The binder covers a largely helical surface on a histidine phosphatase family protein from a Lentisphaerota bacterium. Nonpolar side chains lie among charged and polar ones here, with loops bordering the helices.

Target sequence: MKTLILQRHAKAEKDGDDDLCRPLTPVGLSDAAAQGEALRQLDVYPELILHSNAMRARQTAEIMAVKLELSQGYTIEDAELYNCDSCTLISIIRNLPDDVDSVLIVAHNPAVEIVADTLSLSGLGHFRPSEAAVCTFDISEWRSISQRSCTDNKFIAKSE

Starting design, a 63-residue minibinder: MKVKVRGKEFDIEIKEITKDYVSVKFKYDDIEAFASVPLKFYLADPEFYVKMYVDLYVKPVLQ

This is the structural model for those sequences.
Amino acid sequence: MKTLILQRHAKAEKDGDDDLCRPLTPVGLSDAAAQGEALRQLDVYPELILHSNAMRARQTAEIMAVKLELSQGYTIEDAELYNCDSCTLISIIRNLPDDVDSVLIVAHNPAVEIVADTLSLSGLGHFRPSEAAVCTFDISEWRSISQRSCTDNKFIAKSE
Amino acid sequence: MKVKVRGKEFDIEIKEITKDYVSVKFKYDDIEAFASVPLKFYLADPEFYVKMYVDLYVKPVLQ
């Protein structure tokens, strides 16, 4: 049984001189914390967090790690996630370590919402900043992941 | 650096300084946690912004 959590990074400040270094807004920080608490209430605790090298994704992952009690040693930055397309995101998922059964990926739209829709039992629709999908699959290897193997999915919408 | 947040004292270790952020490490409930503080904020007032980010990371989410 594998659990995949796909999350769009939380709300970031407006563009400045460099897109890669835009930090989360105070609202974005609060939204990310609320998403972490929502996962905790569902007893969803990832063993590994993968995030893009954008500051907004790094900060989202850092807050999620705090709320989900995951030590920073199990948080991995992957620059291939930065504004990647859906095919790249699927490839990253299929190459996840098979001895890890629960993974949170913090990345960017449109890839996050496309891949969530592709792999889930039903379309999950648009992801707002911070929102996540929790999807479970009856597989033993990440490379076997497919919509047909999906056994449950939950969309974690932010309040209002 | 040491900061006091919500009545607790946190020992802050600077782990990395980049052109974009300062990564600080602190211990929270026996977990190593990292906070990435934007470089321009850190340079403006290091103790204030480190304290602010640690507070936002550790504060309880009220239901």

The structures are computed, so read every effect on binding as a prediction, not a measurement. Each round mutates the binder, starting from the best design so far, and is judged against that design.

## Round 1: K59F

Problem: What happens when K59F replaces a charged loop residue near the binder's C terminus with an aromatic one?

Solution: The variant is predicted to bind much more weakly and is dropped. K59 has a backbone-mediated hydrogen bond with target K67, whereas the variant cannot be placed reliably on the target. Phenylalanine may disturb the loop shape that this bond needs.

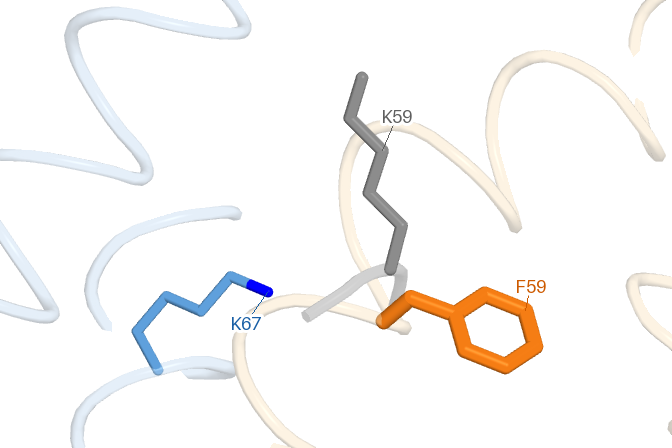
K59F overlaid on the earlier pose near target K67, with the old side chain gray, the new one orange and target residues blue. Here and below, any dashes link polar atoms that lie close in one sampled model; the discussion ignores those that don't recur across predictions.

## Round 2: Y53H

Problem: Y53H puts a smaller, more polar ring in the binder's second helix. How does binding respond?

Solution: Predicted binding is much weaker, so Y53 stays. The tyrosine only grazes target L29 and Q59, yet no convincing complex emerges with histidine. Such light contacts do not explain the loss; perhaps tyrosine supports the binder's own fold.

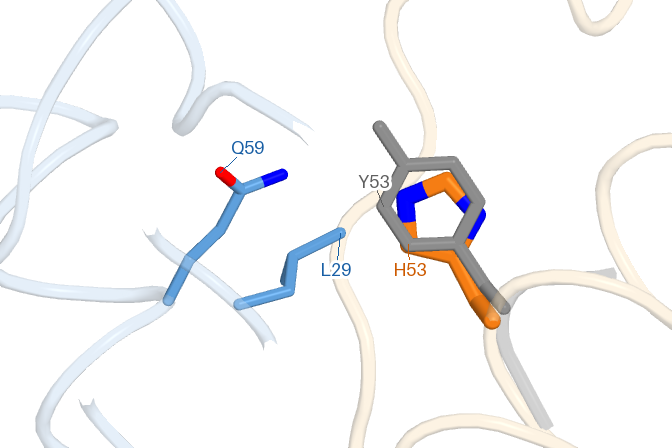
Y53H overlaid on the earlier pose, beside target L29 and Q59.

## Round 3: Y57I

Problem: In the same helix, Y57I exchanges an aromatic side chain for a branched aliphatic one. What follows?

Solution: This design is predicted to bind more weakly and is set aside. Y57 hydrogen-bonds to target E62, packs against E62 and I63, and has a backbone-mediated bond with K67. Isoleucine rests on target V66 instead. Binder L56 gains contact with target L29, but binder E32 loses its backbone pairing with target Q72. The new packing apparently cannot repay these losses.

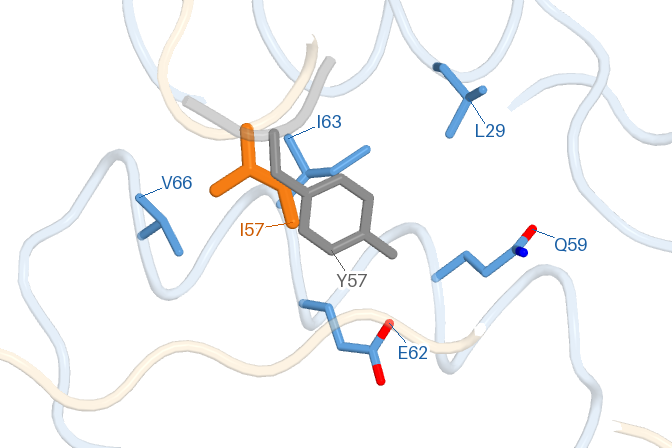
Y57I with target L29, Q59, E62, I63 and V66.

## Round 4: Y21Q

Problem: What does Y21Q do by placing a flexible amide on the binder's third strand?

Solution: It greatly weakens predicted binding, and Y21 is retained. The ring lies against target M55 and R58; with glutamine, the binder's position becomes uncertain. A broad aromatic face probably suits methionine and arginine better than a narrow polar chain does.

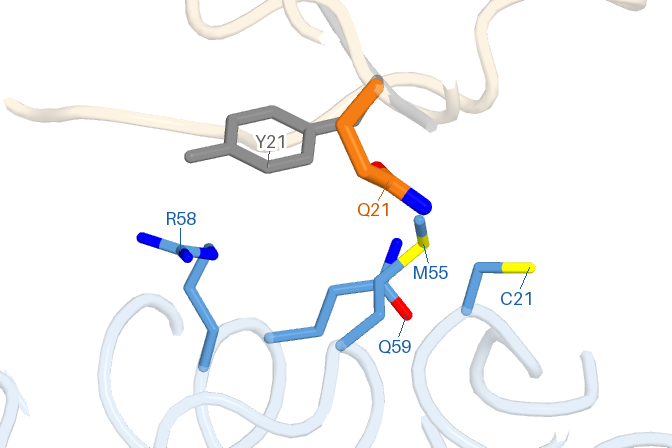
Y21Q overlaid on the earlier pose, near target C21, M55, R58 and Q59.

## Round 5: Y57N

Problem: Y57N gives the second helix a short side chain capable of hydrogen bonding. How does it compare?

Solution: The variant is expected to bind much more weakly and is discarded. No dependable pose shows what replaces tyrosine's contacts with target E62 and I63. Together with Y57I, this suggests that the site needs both the ring's bulk and a polar tip with enough reach.

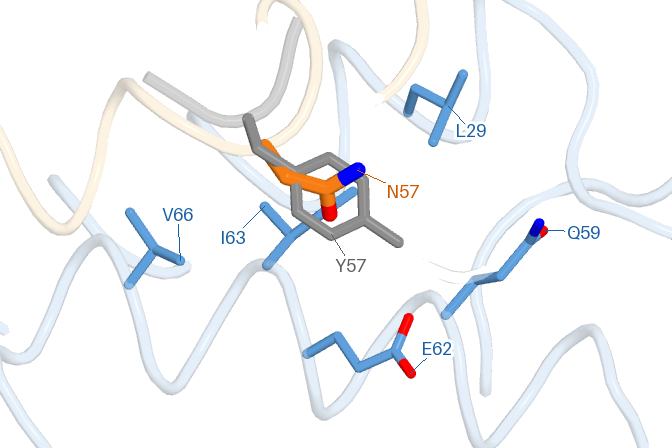
Y57N overlaid on the earlier pose, with target residues including E62 and I63.

## Round 6: I31V and V61M

Problem: I31V shortens a side chain on the fourth strand, while V61M lengthens one in the C-terminal loop. What is their joint effect?

Solution: Modeled binding is far weaker, and neither mutation is kept. Beforehand, I31 touches target E69 and S71, and V61 touches target A33 and E37. Afterward, the complex is too uncertain to interpret, and either mutation could be responsible.

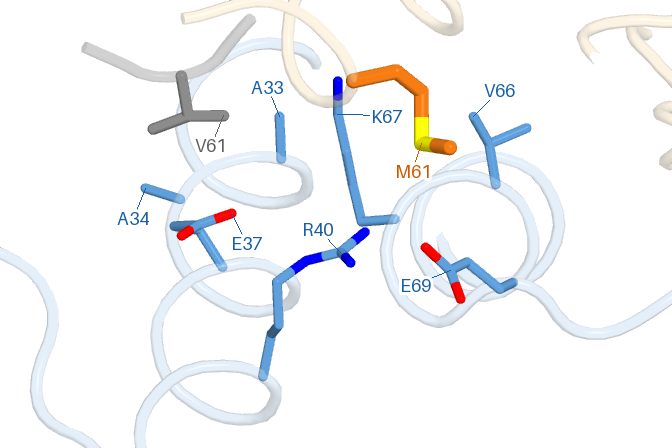
V61M overlaid on the earlier pose, with target residues including A33, A34 and E37.

## Round 7: D29L and S36T

Problem: D29L makes an acidic loop residue nonpolar, and S36T adds a methyl group on the fourth strand. How does the pair fare?

Solution: The design is predicted to bind much more tightly, and both mutations carry forward. T36 preserves serine's hydrogen bond to target E62 and its backbone-mediated bonds with Q59 and E62, while adding packing against M55 and R58. Binder L29 meets target E69, where aspartate had no stable partner, and binder I31 gains target L70. Extra packing with polar bonds intact plausibly explains the gain, though neither mutation is tested alone.

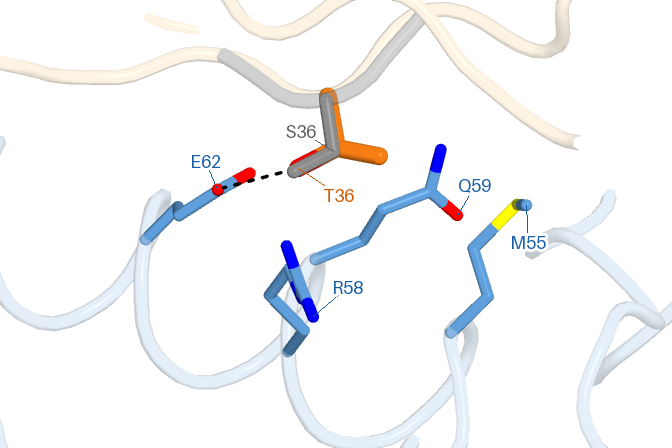
S36T with target M55, R58, Q59 and E62.

## Round 8: V61I

Problem: What comes of adding one carbon to the C-terminal loop through V61I?

Solution: Predicted binding falls sharply, so valine remains. V61 nestles against target A33, A34 and E37. Isoleucine contacts target V66 and K67 instead, and binder Y57 loses its backbone-mediated bond with K67. The larger residue seems to fit poorly beside the alanines.

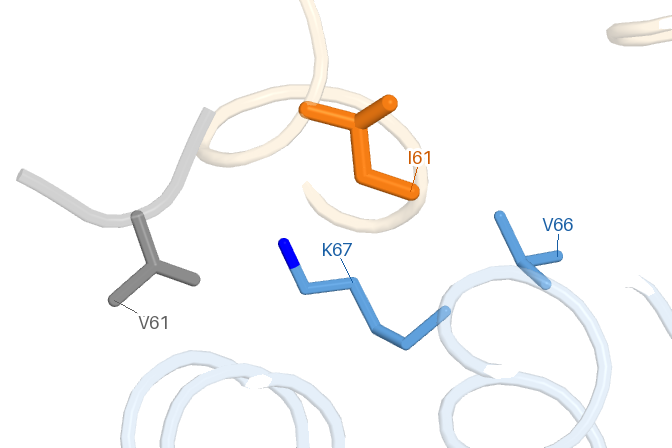
V61I near target V66 and K67, with the old binder overlaid on the new pose.

## Round 9: F34M

Problem: F34M trades a rigid ring on the fourth strand for a flexible, sulfur-containing chain. Which way does binding move?

Solution: The variant is predicted to bind more tightly and becomes the best design so far. Both residues lie against target E62 and Q72, so their partners do not explain the difference. Methionine may simply mold to them better.

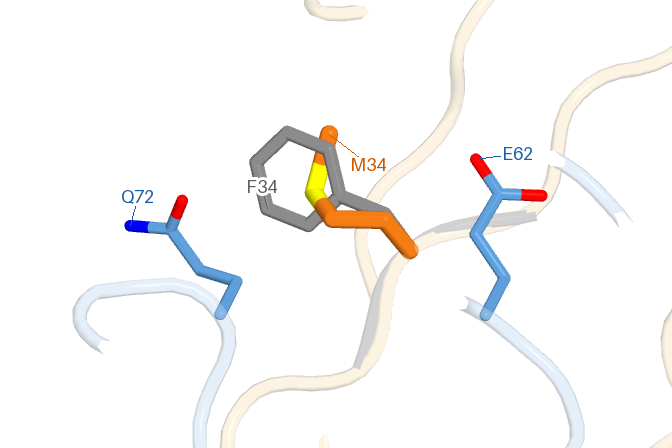
F34M with target E62 and Q72.

## Round 10: L29K and V61Q

Problem: What happens when L29K and V61Q make two nonpolar loop positions charged and polar, respectively?

Solution: The pair is predicted to weaken binding greatly and is rejected. Binder L29 only brushes target E69, and lysine finds no lasting partner despite its complementary charge. Q61 contacts target K67 in place of A33, A34 and E37. Binder P38 gains target M55, but binder Y28 loses target V66, and binder I31 loses target E69 and L70. The interface appears to shift, and neither mutation can be singled out.

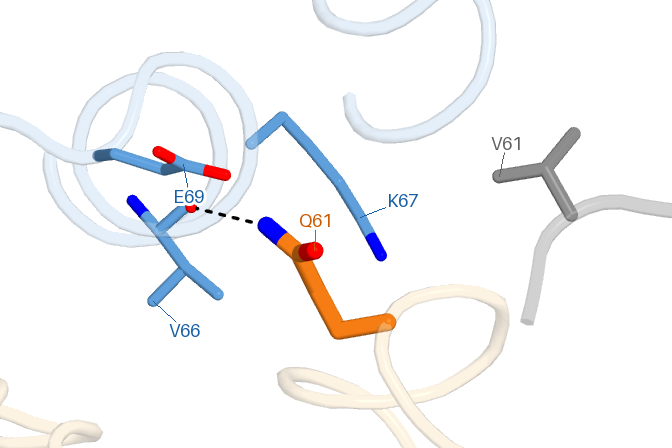
V61Q near target V66, K67 and E69, with the old binder overlaid on the new pose.

## Round 11: P60A

Problem: P60A allows the C-terminal loop more backbone freedom. What is the effect?

Solution: Much weaker binding is predicted, and proline stays. P60 has no consistent target contact, yet the alanine variant lacks a trustworthy bound position. Proline's ring restricts the backbone and may hold its neighbors K59 and V61 against the target.

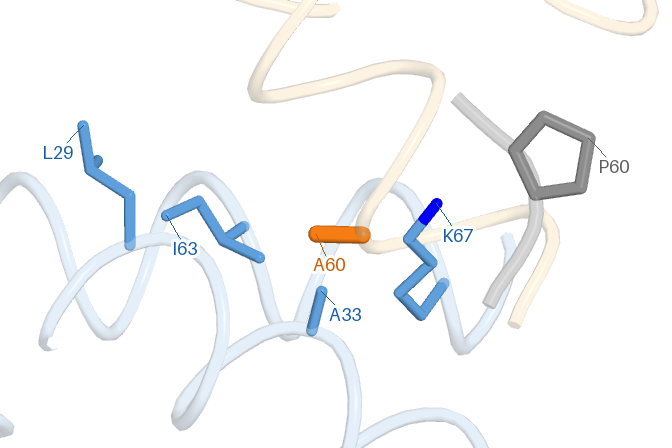
P60A overlaid on the earlier pose, near target L29, A33, I63 and K67.

## Round 12: F41Y

Problem: How does the design respond when F41Y adds a hydroxyl in the first helix?

Solution: It is predicted to bind more tightly, and Y41 is adopted. Phenylalanine has no regular partner on the target, whereas tyrosine hydrogen-bonds to target E13. Binder P38 also gains packing against target M55. The hydroxyl is a good donor for a carboxylate, which likely contributes to the gain.

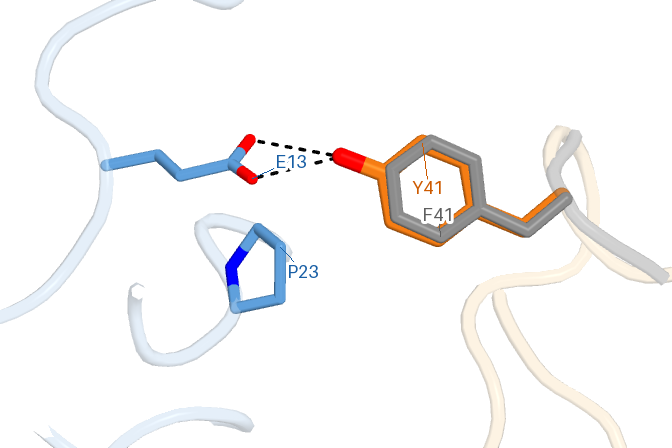
F41Y with target E13 and P23.

## Round 13: V61I

Problem: With M34 and Y41 now in place, what does the loop mutation V61I do?

Solution: The variant is predicted to bind more weakly, so V61 is kept. Valine touches target A33, A34, E37 and K67, while isoleucine retains only E37. The penalty is smaller than in round 8 but again suggests a close fit around valine.

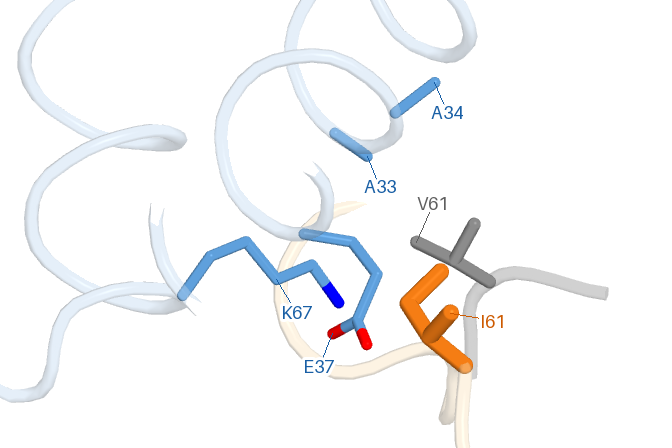
V61I with target A33, A34, E37 and K67.

## Round 14: M34F

Problem: M34F restores the original ring on the fourth strand. How does it fare alongside Y41?

Solution: Computed binding is weaker, and methionine stays. Phenylalanine keeps contact with target Q72 but loses E62. A new salt bridge between binder K40 and target E13 apparently does not compensate, in line with the preference seen in round 9.

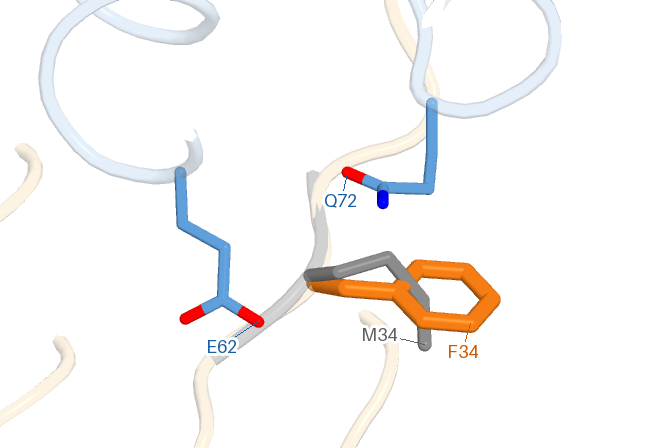
M34F with target E62 and Q72.

## Round 15: P60A

Problem: What does the loop mutation P60A do in the design carrying Y41?

Solution: This variant is predicted to bind much more weakly and is dropped. Once more, removing a proline with no steady partner leaves the complex poorly defined, supporting a role in shaping the loop.

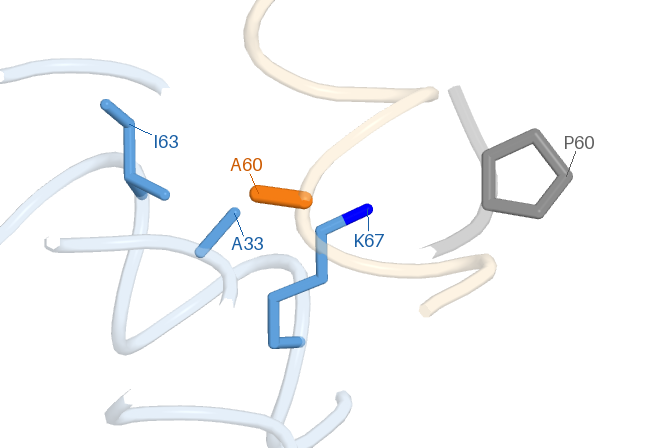
P60A overlaid on the earlier pose, near target A33, I63 and K67.

## Round 16: V50I

Problem: V50I enlarges a nonpolar side chain in the second helix. What results?

Solution: Predicted binding is essentially unchanged, and V50 remains. Neither residue engages the target consistently, which may explain why an extra carbon is tolerated here, unlike at binder position 61.

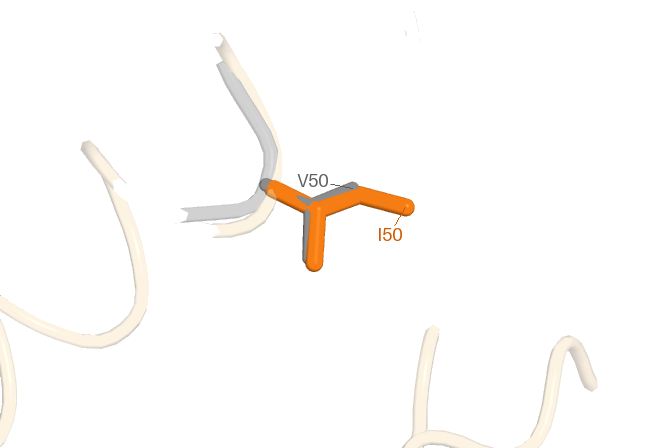
V50I, with no target residue close enough to be drawn.

## What this target wants from a binder

The best design overall comes from round 12. It carries D29L, F34M, S36T and F41Y and is predicted to bind much more tightly than the starting design, with a confidently modeled interface.

Final sequence: MKVKVRGKEFDIEIKEITKDYVSVKFKYLDIEAMATVPLKYYLADPEFYVKMYVDLYVKPVLQ

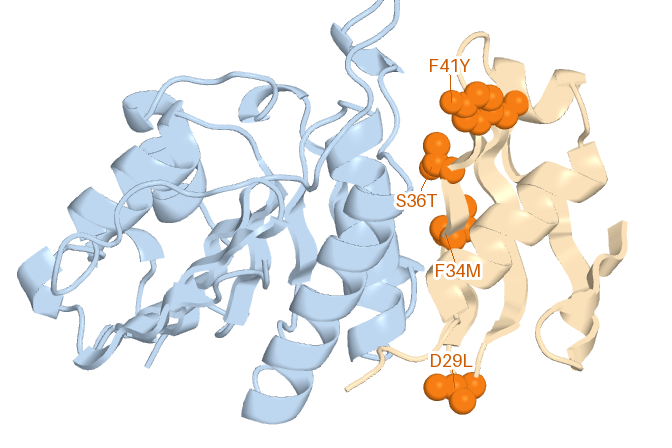
The final complex, with the target pale blue, the binder pale orange and side chains that differ from the start as orange spheres.

Around target E62, the predictions favor packing combined with hydrogen bonds: a small hydroxyl-bearing residue at binder position 36, tyrosine at 57 and flexible methionine at 34. Threonine at 36 and leucine at 29 are supported as a pair. The predictions also favor aromatic binder Y21 against target M55 and R58, and the hydroxyl of binder Y41 toward target E13. Binder Y28, I31 and E32 extend the interface along target V66 to Q72, while compact, nonpolar V61 suits the patch at target A33 and A34.

The models argue against larger or polar residues at binder position 61, smaller replacements for the tyrosines at 21, 53 and 57, and phenylalanine at 59. They also favor keeping P60, which appears to matter even without a steady contact of its own.